The target was the mini-circle protein from Actinomycetes.

Target sequence: MTTERVVGYDGNWVKPEDDPRATESPDGELATIRLYLTNYRLTLDLKCQGLTPEQLAARSVPPSTMSLLGLVRHMAQVEHGWFRRSLQGLHDEARPYWSDENKDLDFDGAVADAAVVEDAFASWREQIASADRWLDELPDLGAFVVMPGGDRYTVRDILIHMVEEYARHAGHADLLRECIDGRTGQ

Starting binder sequence: VNVNRFSSSELIDAMRELADYAPEGQDILRRLREAYDYYSELQGPRDGYSGGSMRDFDNHRFFRRAVRRFARELIEAVDDDDAVERAFR

All structures and binding outcomes here were predicted by computer, and none was measured in an experiment.

The first design changed P to L at position 45, a binder loop site where proline only grazed the target's D104. Predicted affinity was about the same, so the starting sequence remained the parent. Leucine lay against the target's K103 and made a backbone hydrogen bond to D104, but new contacts alone did not bring a gain.

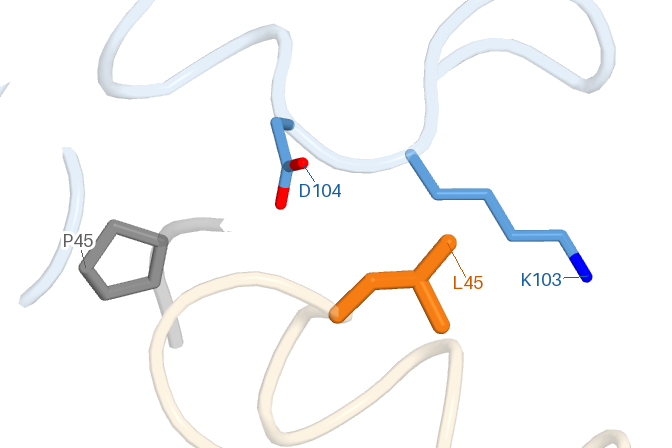
P to L at position 45 near target K103 and D104, with the old binder laid onto the new pose, the old side chain gray, the new one orange and target residues blue. In every panel, a dashed line is a polar contact in that particular model; the text counts only contacts that most of the models share.

The next design changed Y to F at position 38, F to L at 62 and R to L at 69. In the binder's second helix, Y38 had touched the target's R85, M147 and P148 and hydrogen-bonded to S86. In its third helix, F62 had nestled against target W82, Y153 and H161, while R69 bonded to D151 and the R152 backbone. Predicted affinity fell, and the parent was kept. The variant could not be placed reliably. Losing an aromatic ring and several polar bonds at once may have been too costly.

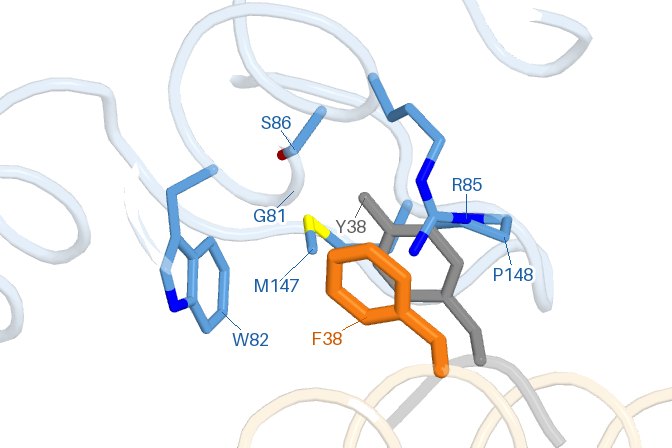
Y to F at position 38, with target G81, W82, R85, S86, M147 and P148.

R to V at position 31, R to Q at 61 and R to P at 65 were tried together. R31 had rested on the target's G149, R61 had formed salt bridges with D157 and E164, and R65 had contacted Y153 and paired with D157. Predicted affinity was far lower, and the changes were dropped. No trustworthy pose emerged. Two positive charges facing an acidic patch were gone, and proline may also have disrupted the third helix.

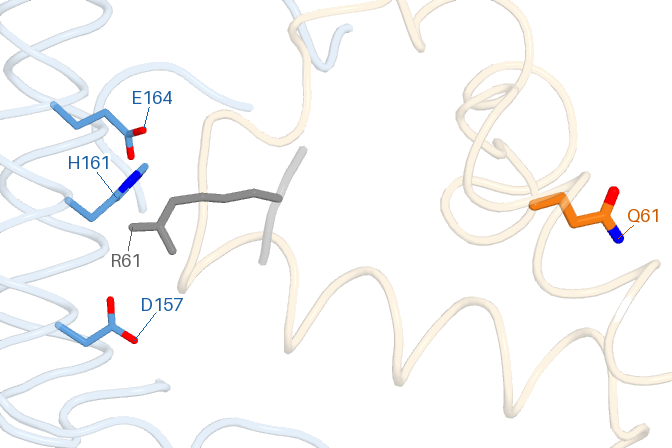
R to Q at position 61 near target D157, H161 and E164, with the variant laid onto the earlier design's pose.

Another design combined R to Q at position 31, L to V at 42 and F to L at 62. R31 had touched the target's G149, L42 had covered G81 and W82, and F62 had met W82, Y153 and H161. Predicted affinity fell steeply, leaving the parent in place. The binding mode was uncertain, but shrinking two hydrophobic side chains around the same target tryptophan plausibly left it poorly covered.

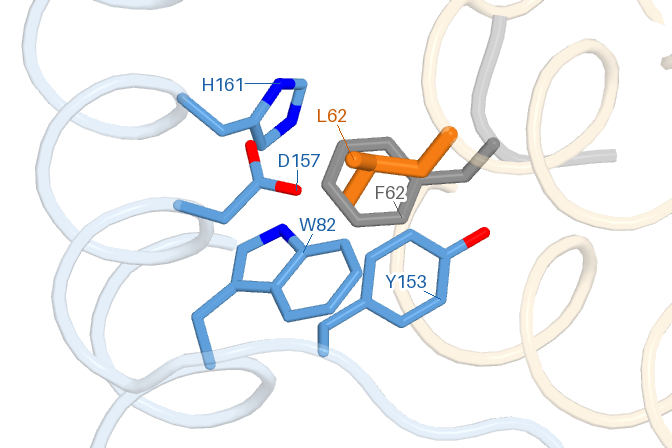
F to L at position 62, with target W82, Y153, D157 and H161.

In the second helix, E to T at position 34 replaced a glutamate that leaned on the target's G149. Predicted affinity rose, and this design became the parent. Threonine touched both P148 and G149, so a short, uncharged side chain probably suited this target loop better than a long acidic one. Elsewhere, the binder's F62 gained contact with target I158, and its R69 lost the salt bridge to D151.

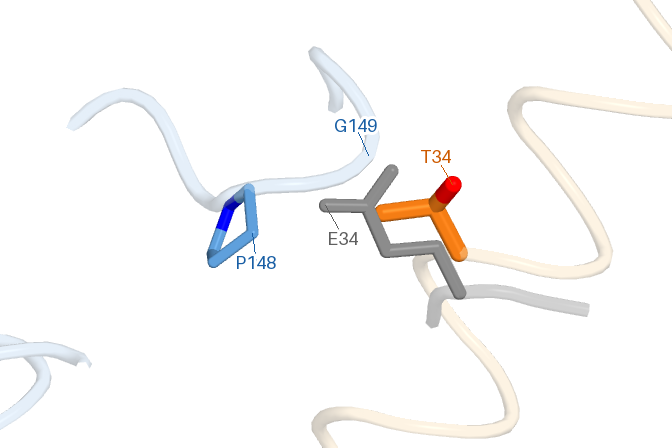
E to T at position 34, beside target P148 and G149.

A to L at position 66 enlarged a third-helix residue that sat against the target's D151. Predicted affinity dropped sharply, and alanine was retained. There was no reliable pose to inspect, but leucine was probably too bulky and too nonpolar for a site so close to an aspartate.

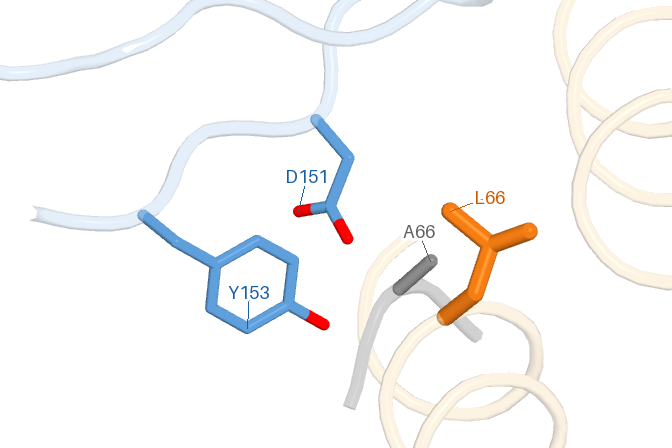
A to L at position 66, with target D151 and Y153.

The following design changed Q to R at position 43, H to L at 60 and F to M at 62. The first two were loop residues without lasting target contacts, whereas F62 touched the target's W82, Y153, I158 and H161. Predicted affinity was much lower, and the parent stood. With the pose unresolved, the lost ring was a natural suspect, although the loop changes could also have contributed.

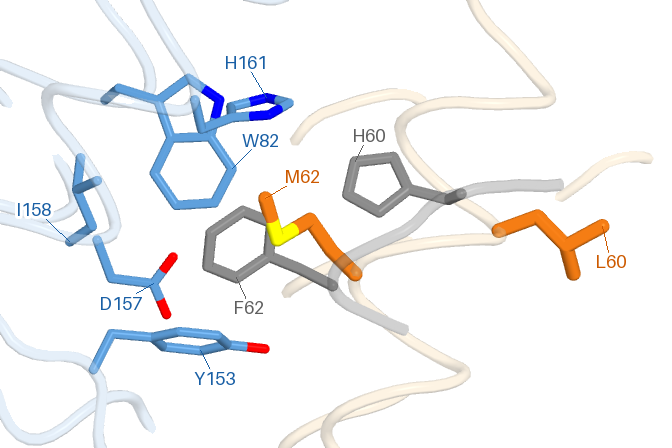
F to M at position 62 and H to L at 60, with target W82, Y153, D157, I158 and H161.

G to D at position 44 altered a loop glycine that only brushed the target's Q77, K103 and D106. Predicted affinity fell, so glycine stayed. Aspartate touched target H74, formed a salt bridge with R168 and hydrogen-bonded to H169, but it also came close to the negatively charged E165. That repulsion may have outweighed the new bonds. The binder's R69 also lost its hydrogen bond to the target's R152 backbone.

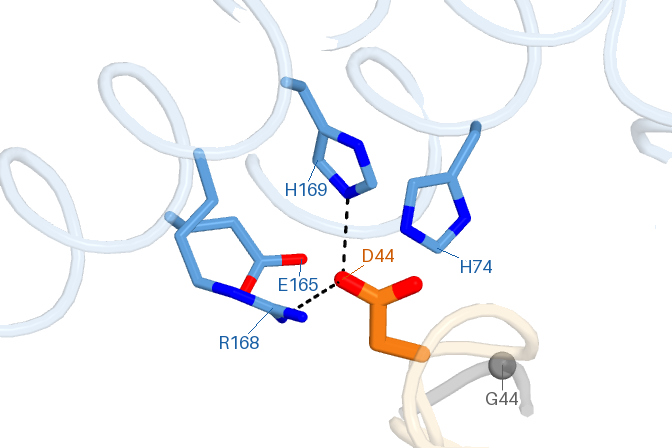
G to D at position 44 near target H74, E165, R168 and H169, with the old binder laid onto the new pose.

Y to D at position 38 was paired with L to A at 42. Y38 had hydrogen-bonded to the target's S86 and lain on M147 and P148, while L42 contacted G81 and W82. The result was a large fall in predicted affinity, and neither change was kept. No dependable pose was found. The pair probably removed too much nonpolar surface, while putting a charge beside the target's methionine and proline.

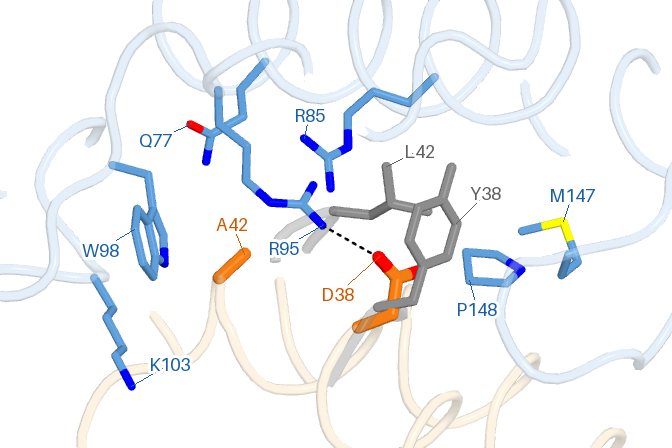
Y to D at position 38 and L to A at 42, with target Q77, R85, R95, W98, K103, M147 and P148.

Next came R to S at position 61 with F to W at 62. In the parent, R61 formed a salt bridge with the target's E164, and F62 met W82, Y153, I158 and H161. Predicted affinity held roughly steady, and the parent was unchanged. Serine made no lasting contact, while tryptophan kept those packing partners, added D157 and hydrogen-bonded to H161. The binder's A66 and R69 lost contacts with target D151 and R152, respectively. A larger ring seemed tolerable, though gains and losses may have cancelled.

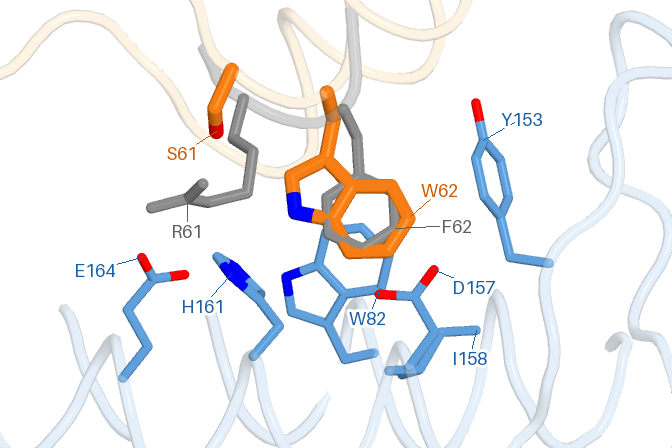
F to W at position 62 and R to S at 61, with target W82, Y153, D157, I158, H161 and E164.

D to E at position 47 lengthened a loop residue that had no persistent contact with the target. Predicted affinity hardly moved, and aspartate was kept. Glutamate preserved the charge and only skimmed the target's R168, apparently too lightly to matter.

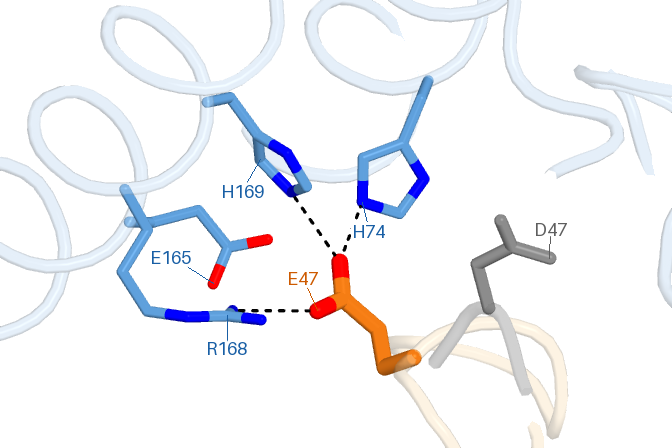
D to E at position 47 near target H74, E165, R168 and H169, with the old binder laid onto the new pose.

One design then combined R to S at position 46, A to S at 66 and R to Q at 69. R46 had no stable contact in the parent, A66 rested on the target's D151, and R69 hydrogen-bonded to the R152 backbone. Predicted affinity was higher, and all three changes passed into a new parent. S46 only grazed target D104 and F107. S66 hydrogen-bonded to D151 and Y153, Q69 kept the R152 bond while settling against D151, and the binder's F70 gained contact with G149. A small hydroxyl side chain plausibly suited the polar site that leucine had not, although no change was tested alone.

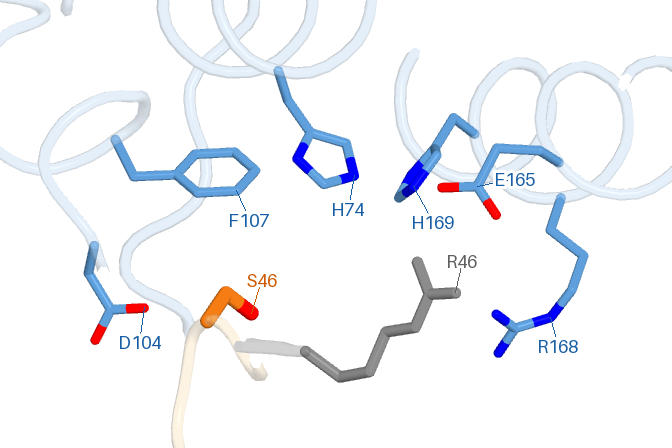
R to S at position 46, with target H74, D104, F107, E165, R168 and H169.

R to K at position 31, A to K at 35 and Q to T at 69 followed. R31 had touched the target's G149 and hydrogen-bonded to its backbone, A35 had just reached G149 and D151, and Q69 had engaged D151 and R152. Predicted affinity fell a long way, and the design was set aside. Its pose was unreliable. Lysine at 35 may have crowded the target, or the shorter residues at 31 and 69 may have missed their backbone partners.

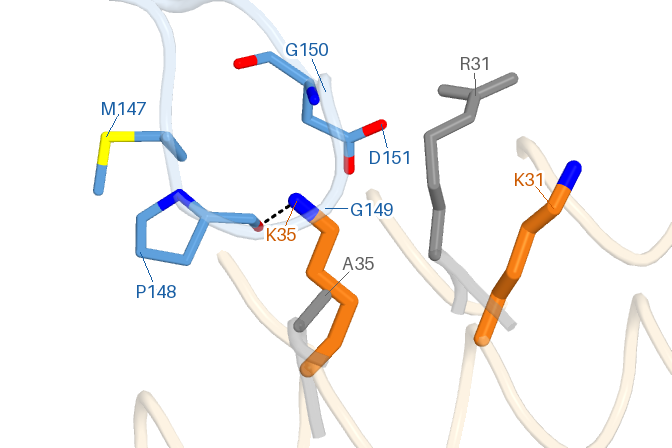
A to K at position 35 and R to K at 31, with target M147, P148, G149, G150 and D151.

Y to F at position 38 returned, now with G to A at 44. Y38 had hydrogen-bonded to the target's S86 and contacted M147 and P148, while G44 made no consistent contact. Predicted affinity rose, making this the parent. F38 lay against target G81, R85, M147 and P148, and A44 met H74 and F107. The binder's E41 and L42 gained contacts with target Q77, and its P45 reached M66, although L42 left G81 and R31 lost its hydrogen bond to G149. The tyrosine hydroxyl appeared dispensable, and alanine may have added packing without aspartate's charge, but the two effects could not be separated.

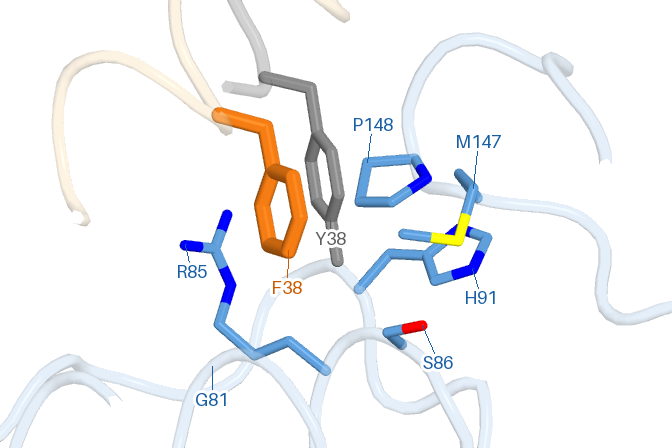
Y to F at position 38, with target G81, R85, S86, H91, M147 and P148.

Q to F at position 43 replaced a loop glutamine that lightly touched the target's H74 and D106. Predicted affinity was lower, and the change was discarded. The ring only brushed H74, and the binder's L42 lost contact with target Q77, suggesting that the extra bulk disturbed the neighboring fit.

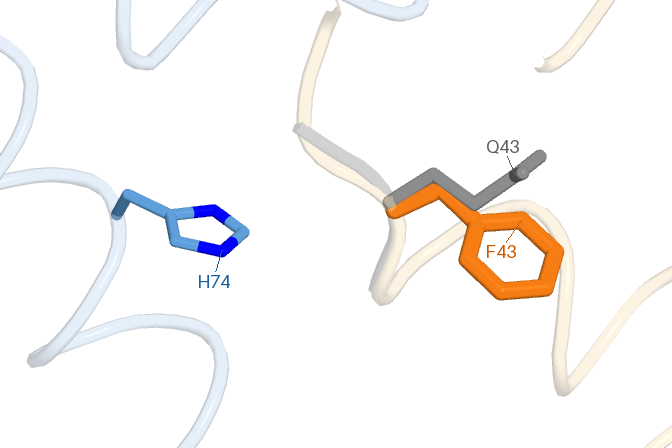
Q to F at position 43, beside target H74.

D to S at position 47 removed an aspartate that, in this parent, formed a salt bridge with the target's R168. Predicted affinity declined, so aspartate stayed. Serine found no steady partner, and the binder's E41 and A44 lost contacts with target Q77 and H74, respectively. The charge, which glutamate had preserved earlier, probably helped hold the loop in place.

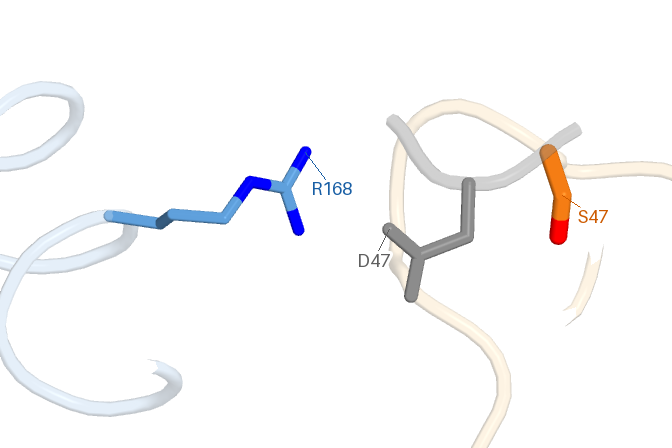
D to S at position 47, beside target R168.

A to S at position 22 altered a loop residue with no regular target contact. Predicted affinity was essentially unchanged, and the parent was retained. Serine likewise stayed clear of the target, which probably explained the lack of effect.

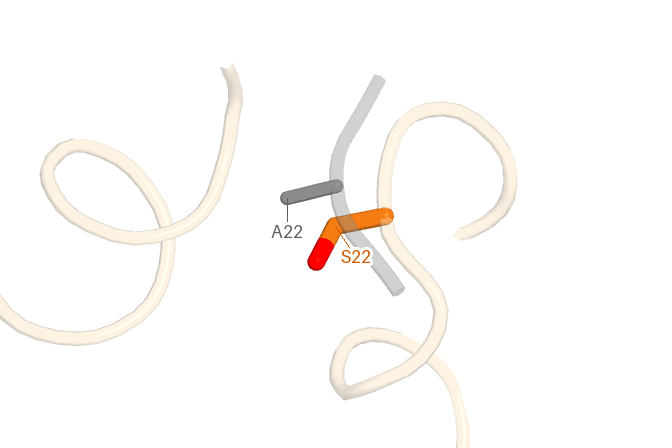
A to S at position 22, with no target residue close enough to be drawn.

T to I at position 34 was combined with Q to F at 43. T34 had rested on the target's P148 and G149, and Q43 had grazed H74 and D106. Predicted affinity fell, and both changes were dropped. Isoleucine kept threonine's partners, while phenylalanine now lay against target W82 and H161. These contacts did not explain the fall, but F43 had been unfavorable alone, so isoleucine was not necessarily responsible.

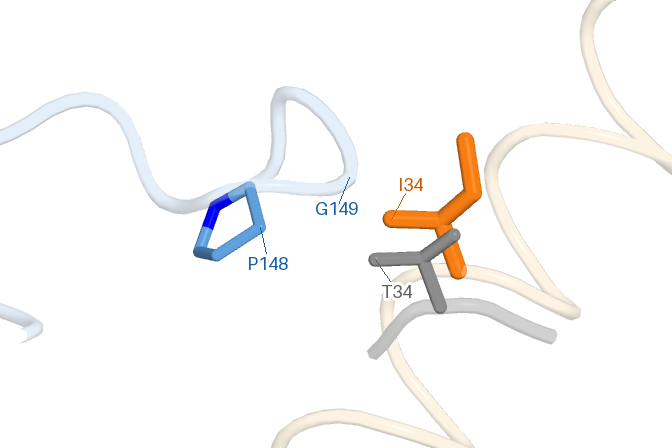
T to I at position 34, beside target P148 and G149.

The best design overall carried E to T at position 34, Y to F at 38, G to A at 44, R to S at 46, A to S at 66 and R to Q at 69. Its predicted affinity was far higher than that of the starting binder, and its interface was modelled with confidence.

Final binder sequence: VNVNRFSSSELIDAMRELADYAPEGQDILRRLRTAYDFYSELQAPSDGYSGGSMRDFDNHRFFRRSVRQFARELIEAVDDDDAVERAFR

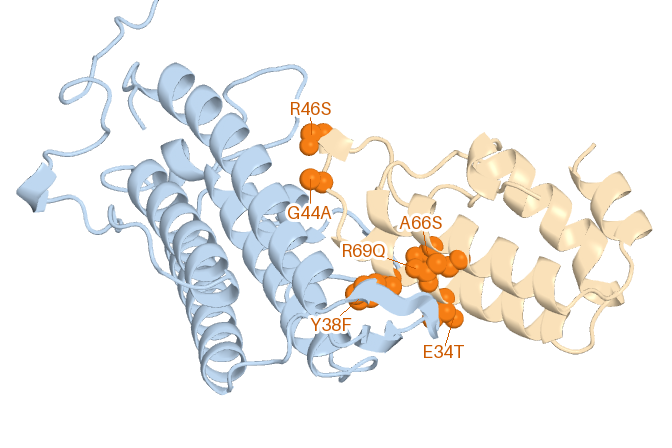
The whole final complex, with the target pale blue, the binder pale orange and side chains that differ from the start shown as orange spheres.

For this target, the predictions favored a hydrophobic center: binder Y39, L42 and an aromatic residue at 62 around the target's W82, with F38 against R85, M147 and P148. They favored threonine at 34 beside the target's P148 and G149, and serine at 66 with glutamine at 69 along the strand holding D151, R152 and Y153. In the binder's loop, they favored alanine at 44 against target H74 and F107. Complementary charges completed the interface, with binder E41 facing target R85 and R95, D47 facing R168, and R65 facing D157.

The predictions argued against leucine at 66, aspartate at 44, phenylalanine at 43 and removing the charge at 47. Designs that replaced R31, shrank L42 or gave up the ring at 62 also had lower predicted affinity, though always alongside other changes, so the evidence for keeping each was less direct.